# A Three-Helix Minibinder on the Helical Face of RsbW

A phenylalanine on a helix is the most distinctive feature of this site. It offers a binder a broad aromatic surface, with leucines nearby and charged residues further out. The protein that carries it is the serine-protein kinase RsbW from *Roseovarius*, and the binder is an 84-residue minibinder built from three helices. The structures and the verdicts on binding below were all computed; none was measured in a laboratory.

Target sequence (RsbW): MSGHNRTAVSKQPPKTRRIDGIATDLGTREFLCTIAEWLRREDVLNSTVATVELVLAEATNNIIEHAYTGNAGPGVFWAELSLLESDLEVALCDLGRAFPEGLLPSGDLPDLDVALEQLPEGGFGWFLIYSQTKSVHYTRETGQNTLLLSFELGTDQK

Starting binder sequence: NEDEIKSKFVRAFDALARAVVEYRANGGDDRNEEEKEKLIKGLKAMIKLLEEEEDDDDDGDDEVKRFFKEMKKSLKFLIKFLER

Modelled complex:
């Protein structure tokens, strides 16, 4: 007869979801709508959902314009979302060509004055992404682009 | 002087982008339709100001032209985002 193990009741695994999209205007709208619906169902604050929608709309537009430009048909992409205690983490992935090295700045985020003189290859699209996220990282491995995005879920009023 | 103009446009762009997020966060019921139309009008007005700066720059394809082109592209993107 085994006893109950009642430890770790407050420790639950992070909630995760994979959502797929097609690199077209309609496909990205459906993809973003599905993500927003999932986030709302998980009680994510509306301000955070709106931020995620705008950032991912820009990031998927980059996939359309850079990863699959010149291809015979639309490419595929997907997001792997993880709701942690204080952050939402999103891995936005595609199988298109690698992004140009200058599309996203490496290292430090440029401030406003640097952006005025040395606009990155990603233009104001990357500025929008960086200004609305906690962190952004791009990796390329084994024919896959991965854009890792982190959003702060917000803290309660104290 | 040119850097001052660019700085003003970047600050306006940032403010408009934050207003778009705030509008979206407050929901999209019928009472917010006037606020959406004001935002789109502001975005379009900024696009027209950028087009006026492009018309004044006839000397070729330099970084200034790219700055205005990229900002117009992002402003049009924000309008599309509001309209969906």
């Amino acid at each position: 007869m085994s006893g109950h193990n009642r430890t770790a009741v407050s420790k639950q695994p992070p909630k995760t979801r994979r959502i797929d999209g097609i690199a077209t205007d309609l496909g990205t709208r459906e993809f973003l709508c599905t993500i927003a619906e999932w986030l709302r169902r998980e009680d994510v604050l509306n301000s955070t959902v709106a931020t995620v929608e705008l950032v991912l709309a820009e990031a998927t537009n980059n996939i359309i314009e850079h990863a699959y430009t010149g291809n015979a048909g639309p490419g595929v992409f997907w997001a792997e979302l993880s709701l942690l205690e204080s952050d939402l983490e999103v891995a936005l992935c595609d199988l298109g060509r690698a992004f140009p090295e200058g599309l996203l700045p490496s290292g430090d985020l440029p401030d406003l004055d640097v952006a005025l003189e040395q606009l990155p290859e990603g233009g104001f699209g990357w500025f929008l992404i960086y200004s609305q996220t906690k962190s952004v990282h791009y990796t390329r491995e084994t024919g896959q682009n991965t854009l890792l995005l982190s959003f702060e879920l917000g803290t309660d009023q104290k | 002087n040119e850097d001052e103009i660019k700085s003003k446009f970047v600050r306006a762009f940032d403010a408009l982008a934050r207003a778009v997020v705030e509008y979206r966060a407050n929901g999209g019921d019928d009472r917010n339709e006037e606020e959406k139309e004001k935002l789109i009008k502001g975005l379009k007005a900024m696009i027209k100001l950028l087009e006026e700066e492009e018309d004044d720059d006839d000397d070729g394809d330099d970084e200034v032209k790219r700055f205005f082109k990229e900002m117009k592209k992002s402003l049009k993107f924000l309008i599309k985002f509001l309209e969906r």

The phenylalanine is F124 of the target. In the starting model, the binder's helices 1 and 3 covered the site, while helix 2 lay away from it. From helix 1, V10 and F13 reached F124, V21 sat against A50 and L54, A25 met S47, and R24 paired with the acidic E53. From helix 3, F67 and M71 also met F124, F77 and F81 lay along the helix containing A57, and K80 paired with D25. R66 hydrogen-bonded to the target backbone at P120 and E121.

Each design below was compared with the parent sequence, meaning the best sequence found up to that point.

## Design 1: K6R/R18L/A25V/L78M

This design combined K6R, R18L and A25V on helix 1 with L78M on helix 3. Together they were predicted to be strongly harmful, and the parent sequence was kept. In the parent, A25 rested on target S47 and L78 on L54, while K6 and R18 made only slight contact, near L116 and near S131 and Q132. With all four mutations the model no longer settled on a trustworthy placement, so no new contacts can be read. Valine is bulkier than alanine and may have crowded S47, but the four effects cannot be separated.

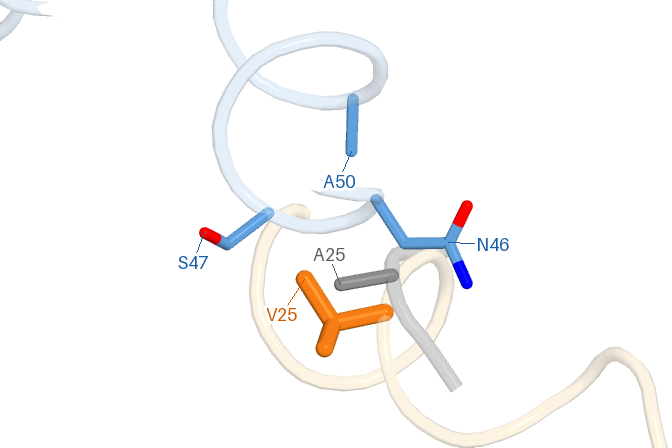
Close-up of A25V, with the old side chain in gray, the new one in orange and target residues N46, S47 and A50 in blue. Only one of the repeated predictions is pictured each time, with dashes for its possible hydrogen bonds; a bond that most other predictions lack is treated as absent in the text.

## Design 2: V21I

V21I, a single mutation in the middle of helix 1, was computed to be favorable, and the new sequence became the parent. Valine had packed against target residues A50 and L54. Isoleucine kept both contacts and added T51 and Q132. The likely reason is size: one more carbon gave the side chain more greasy surface to bury in a largely nonpolar pocket.

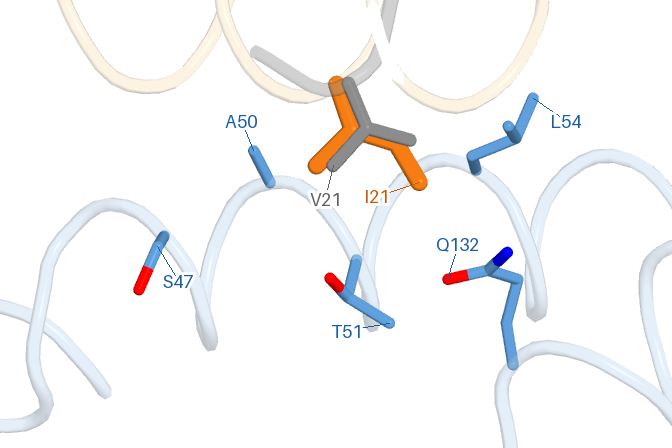
Close-up of V21I with target residues S47, A50, T51, L54 and Q132.

## Design 3: R11E/F67T

Here R11E on helix 1 was paired with F67T on helix 3. The predicted effect was positive, and both mutations were carried forward. Residue 11 had no steady contact with the target before or after. At position 67, phenylalanine had packed on F124, whereas threonine only grazed it. In exchange, the binder's F9 now packed on F124, and F77 gained L54 while giving up N61. The smaller threonine may have left room for F9, though the pair was tested together and neither mutation can claim the gain.

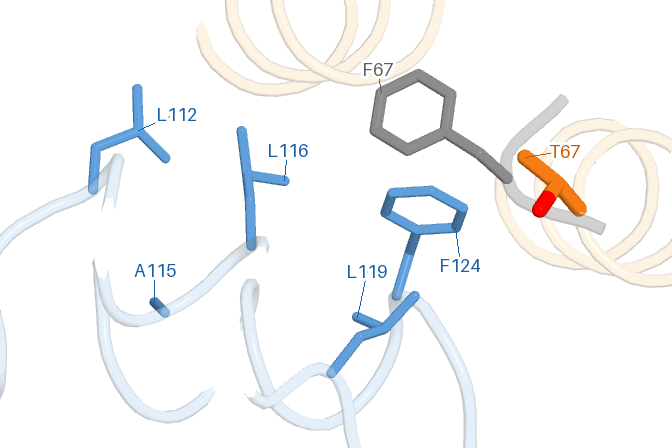
Close-up of F67T with target residues L112, A115, L116, L119 and F124.

## Design 4: R24M/A25G/R66Y/E70P

Two mutations on helix 1, R24M and A25G, were joined by two on helix 3, R66Y and E70P. The set was computed to be strongly unfavorable, so the parent sequence stood. M24 still touched A50 but lost the charge pairing with E53. G25 made weaker contact than alanine had made with N46 and S47. Y66 lost the hydrogen bonds to the backbone of P120 and E121, and P70 lost the packing on G123 and F124. The binder also shifted, pulling F9 and V10 off F124. Methionine has no charge to offer E53, which probably contributed, but the blame cannot be divided among the four.

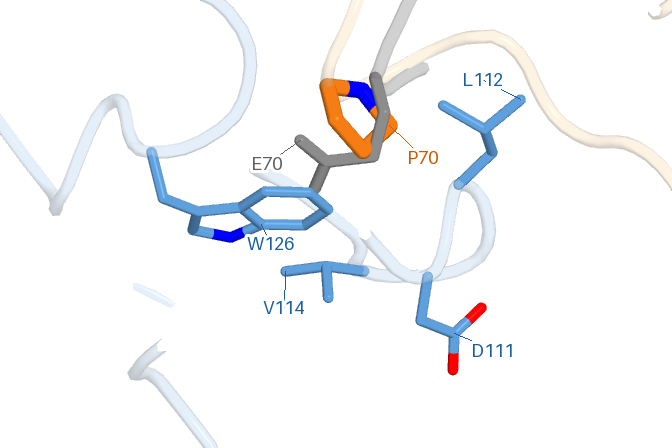
Close-up of E70P, the old binder laid onto the new pose, with target residues D111, L112, V114 and W126.

## Design 5: S7R/F13Y/K36L/M71G

This design carried S7R and F13Y on helix 1, K36L on helix 2 and M71G on helix 3. It was predicted to be harmful, and the parent sequence was retained. One contact improved: R7 formed a salt bridge with target D113. Others weakened, as Y13 kept L128 but lost F127, and G71 hardly reached F124, where methionine had packed. Position 36 met nothing on the target in either form. Glycine has no side chain to cover an aromatic ring, a plausible part of the cost, although this set does not isolate it.

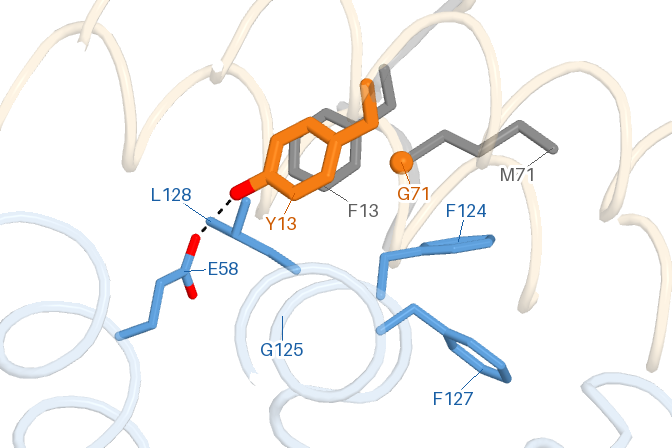
Close-up of F13Y and M71G with target residues E58, F124, G125, F127 and L128.

## Design 6: F9Y/A17G/R24Q/R84I

F9Y, A17G and R24Q changed helix 1, and R84I changed the loop at the binder's end. The predicted effect was strongly negative, leaving the parent sequence in place. In that parent, F9 packed on F124, R24 paired with E53, and A17 and R84 made light contacts, the former with L54 and L128, the latter with L32 and A57. The mutant gave no reliable placement. Glutamine is neutral and could not have replaced arginine's charge pairing with E53, but how much that mattered among four mutations is unknown.

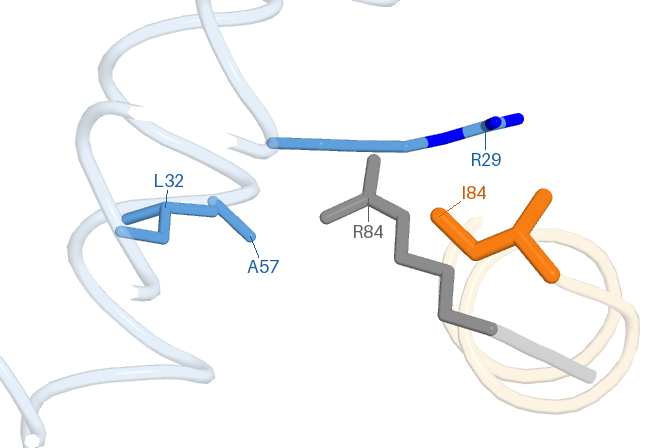
Close-up of R84I with target residues R29, L32 and A57.

## Design 7: K65R

K65R, on helix 3, was predicted to be harmless: the computed result was essentially unchanged, and the parent sequence was kept. Neither lysine nor arginine made a steady contact with the target. The swap also preserved the positive charge, so little change would be expected.

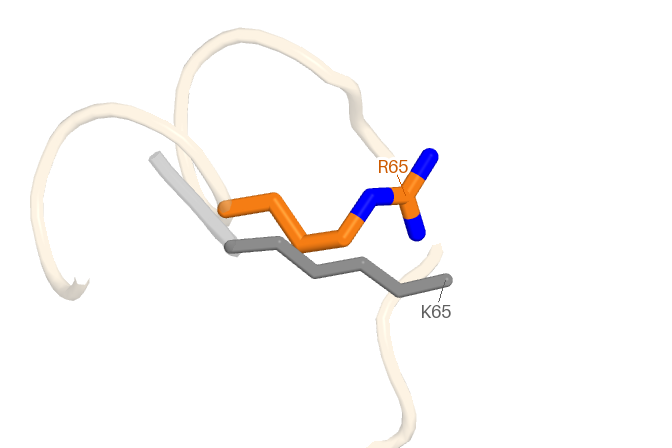
Close-up of K65R, with no target residue close enough to be drawn.

## Design 8: I21M/A25Y

I21M and A25Y both fell on helix 1, on the stretch facing the target's A50 region. The pair was computed to be strongly unfavorable, and the parent sequence remained. I21 had packed on A50, T51, L54 and Q132, and A25 on N46 and S47. Neither set of contacts could be followed into the mutant, whose placement was not dependable. Tyrosine is far larger than alanine and may not have fitted beside N46 and S47, but I21M was present too, so the cause stays open.

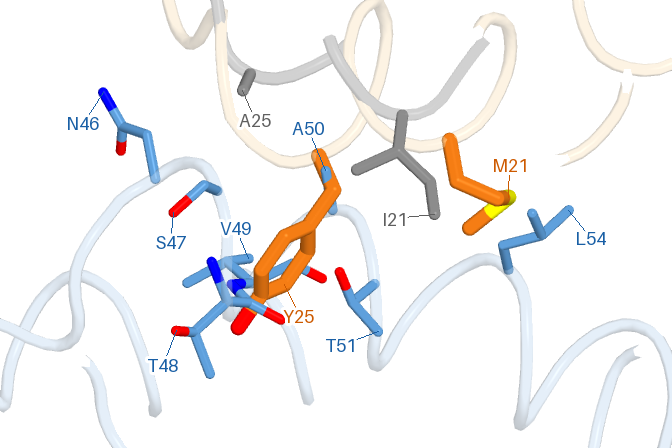
Close-up of I21M and A25Y, the variant laid onto the earlier pose, with target residues N46, S47, T48, V49, A50, T51 and L54.

## Design 9: F9Y/R24Q/E70D/R84Q

F9Y and R24Q on helix 1 were combined with E70D on helix 3 and R84Q in the terminal loop. The set was predicted to be very harmful, and the parent sequence held. Y9 lost F124 altogether, Q24 kept A50 but not the salt bridge with E53, and D70 made only loose contacts around G123 and F124. The binder shifted as well. There were gains, including a hydrogen bond from D14 to Q132 and packing of Q84 on R29, but they did not compensate. Aspartate is shorter than glutamate, which may explain the weaker contact at position 70, if not the whole result.

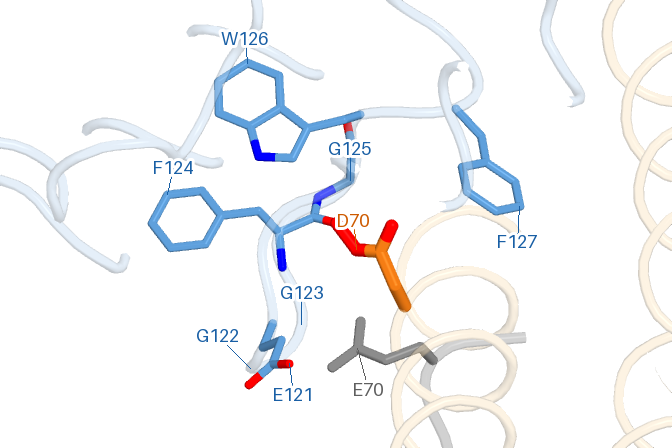
Close-up of E70D with target residues E121, G122, G123, F124, G125, W126 and F127.

## Design 10: F9L

F9L, alone on helix 1, was computed to be unfavorable, and the parent sequence was kept. Leucine still packed on F124, and T67 moved into contact with it too, but R66 lost its hydrogen bond to the backbone of P120. Leucine is greasy but not aromatic, so the likeliest loss is the ring-to-ring contact between F9 and F124.

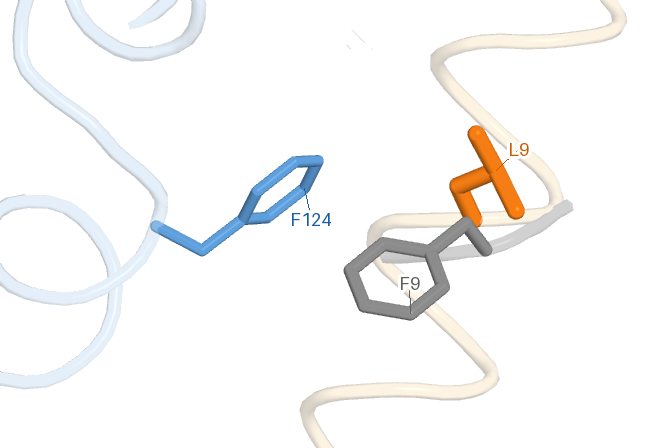
Close-up of F9L with target residue F124.

## Design 11: F77V

F77V, a single mutation on helix 3, had a strongly negative predicted effect, and the parent sequence stayed. F77 had packed on L54, A57 and E58. V77 kept E58 and picked up N61, but lost both nonpolar partners, L54 and A57. Nearby, F81 also let go of A57, and F13 let go of F127. Valine is probably too small to fill the space that phenylalanine had occupied.

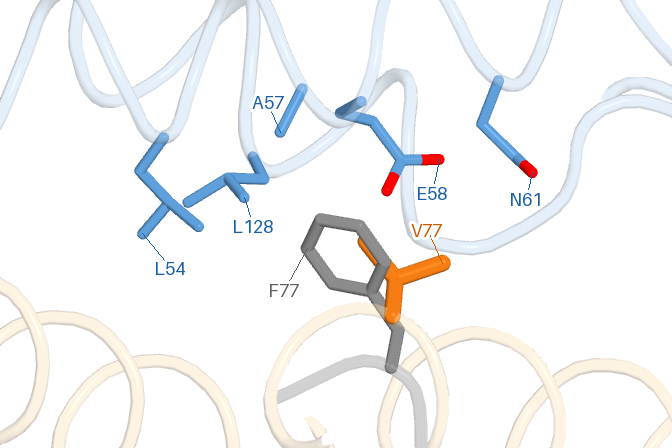
Close-up of F77V with target residues L54, A57, E58, N61 and L128.

## Design 12: F9W/E70D

F9W on helix 1 and E70D on helix 3 were tested together. They were predicted to be severely harmful, and the parent sequence was not replaced. D70 hydrogen-bonded to the backbone of G123 and packed on G122, but no longer packed on F124. W9 had no steady contact with the target, although tryptophan is also aromatic. Its larger size may have kept it from settling where phenylalanine had, but the design does not separate the two mutations.

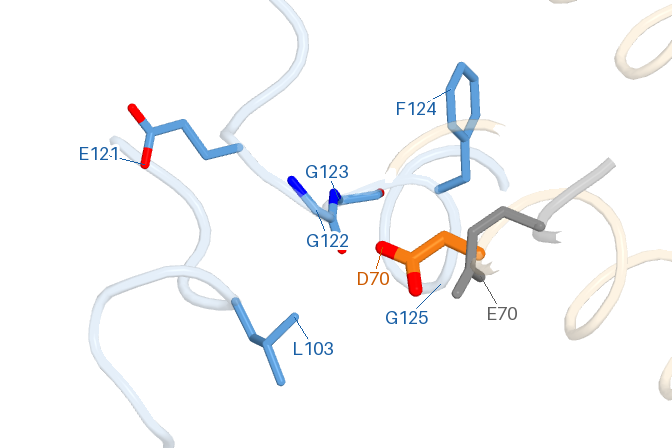
Close-up of E70D with target residues L103, E121, G122, G123, F124 and G125.

## Design 13: A17G/F81L

A17G on helix 1 was joined by F81L near the end of helix 3. The pair was computed to be strongly unfavorable, so the parent sequence was carried on. F81 had packed on E53, L54 and A57, while A17 only brushed L54 and L128. No dependable placement emerged for the mutant. Leucine is smaller than phenylalanine and would cover less of that surface, a possible cause that A17G prevents us from confirming.

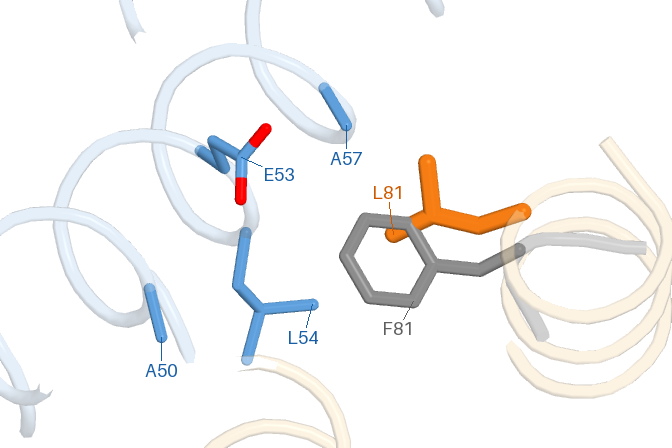
Close-up of F81L with target residues A50, E53, L54 and A57.

## Design 14: T67Y

T67Y placed a large aromatic side chain on helix 3, and its predicted effect was strongly negative. The parent sequence was retained. T67 had only grazed F124, while Y67 packed on L116. That new contact came with a shifted binder in which F9 lost F124 and V10 lost both L116 and F124. Bulk at position 67 probably displaced neighbors that had been better placed.

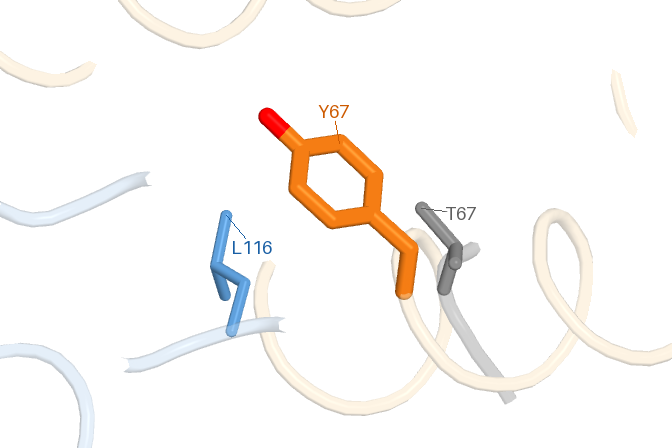
Close-up of T67Y, the old binder laid onto the new pose, with target residue L116.

## Design 15: R24Y/T67I/E70T/F81Y

R24Y on helix 1 was combined with T67I, E70T and F81Y on helix 3. The set was predicted to be harmful, and the parent sequence remained. Y24 lost the salt bridge with E53, I67 had no steady contact, and T70 gave up most of glutamate's packing on G123 and F124. Y81 kept L54 and A57 but not E53. The binder moved, and V10 came away from L116 and F124, despite a new salt bridge between K6 and E117. Losing a positive charge opposite E53 is a reasonable suspect, but only one among four.

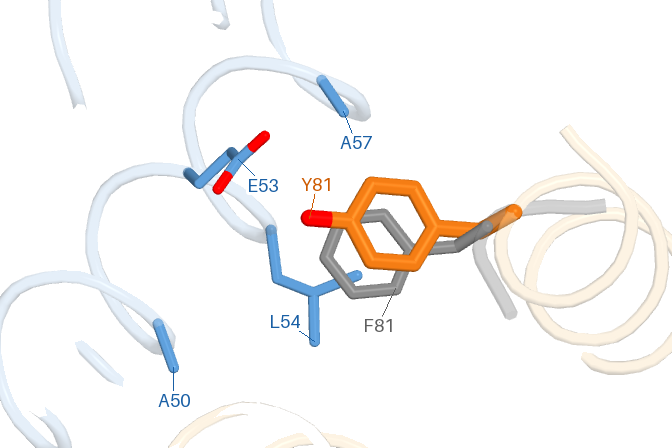
Close-up of F81Y with target residues A50, E53, L54 and A57.

## Design 16: A17V/G28P/K73E/R84M

A17V on helix 1, G28P in the loop after it, K73E on helix 3 and R84M in the terminal loop were made together. The combination was computed to be favorable, and all four mutations entered the parent sequence. V17 packed on L128 and Q132, P28 on R40, and M84 on L32, in each case firmer contact than before. There were costs: K73E gave up a salt bridge with E65, I21 lost A50, L78 lost L54, and the binder's R31 came close to R40, which has the same charge. The added nonpolar surface at 17 and 84 may have outweighed these losses, but no single mutation can be credited.

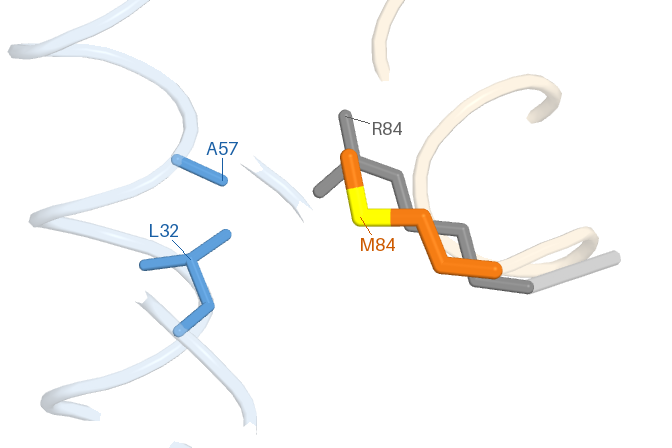
Close-up of R84M with target residues L32 and A57.

## Design 17: M71G

M71G, now alone on helix 3, was predicted to be harmful, and the parent sequence was kept. M71 had packed on F124, while G71 scarcely reached it, and V10 also lost L112. With no other mutation present, the result can be assigned to this position: glycine probably leaves part of F124 uncovered.

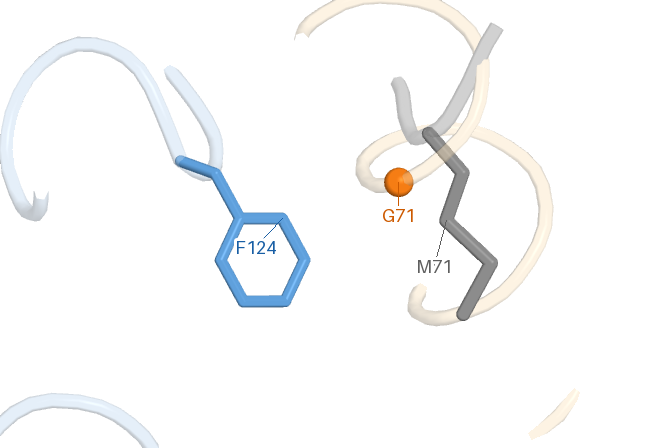
Close-up of M71G with target residue F124.

## The final sequence

The best sequence was the one from Design 16, which differs from the starting binder by R11E, A17V, V21I, G28P, F67T, K73E and R84M. It was computed to be far more favorable than the start, with a confidently modelled interface.

Final binder sequence: NEDEIKSKFVEAFDALVRAVIEYRANGPDDRNEEEKEKLIKGLKAMIKLLEEEEDDDDDGDDEVKRTFKEMKESLKFLIKFLEM

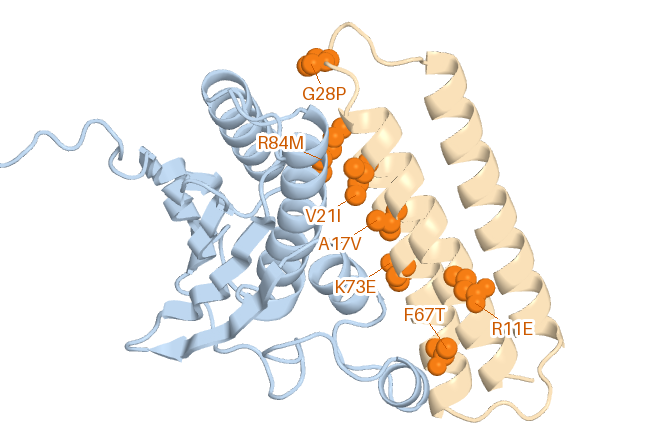
The whole final complex, with the target in pale blue, the binder in pale orange and the side chains that differ from the start as orange spheres.

## What this target wants from a binder

The predictions favor a nonpolar cover over F124 and its neighbors. Phenylalanine suits position 9: leucine alone was worse, and tyrosine and tryptophan appeared only in failing combinations. Methionine suits position 71, where glycine was harmful by itself. Position 67 is best kept small, since tyrosine alone was strongly harmful and isoleucine came in a losing set.

Along the helix containing L54 and A57, position 77 needs the full size of phenylalanine, as valine alone showed. Phenylalanine also looks best at 81, though its replacements were never tested alone. Isoleucine at 21 has direct support over valine. Valine at 17 and methionine at 84 are promising, but they arrived together with other changes.

Around this core, the predictions favor matching the target's charges. Arginine at 24 faces E53, and every design that removed it did worse, always alongside other mutations. K80 opposite D25 and R66 at the P120 backbone look useful in the model; K80 was never varied, and R66 was changed only within a group. Glutamate at 70 and alanine at 25 carry the same caution, since all their replacements came in failing combinations.

What to avoid, then, is shrinking the side chains that cover F124, L54 and A57, adding bulk at 67, and giving up the positive charge opposite E53. Positive charge near R40 also deserves care, because the final model still leaves R31 close to it.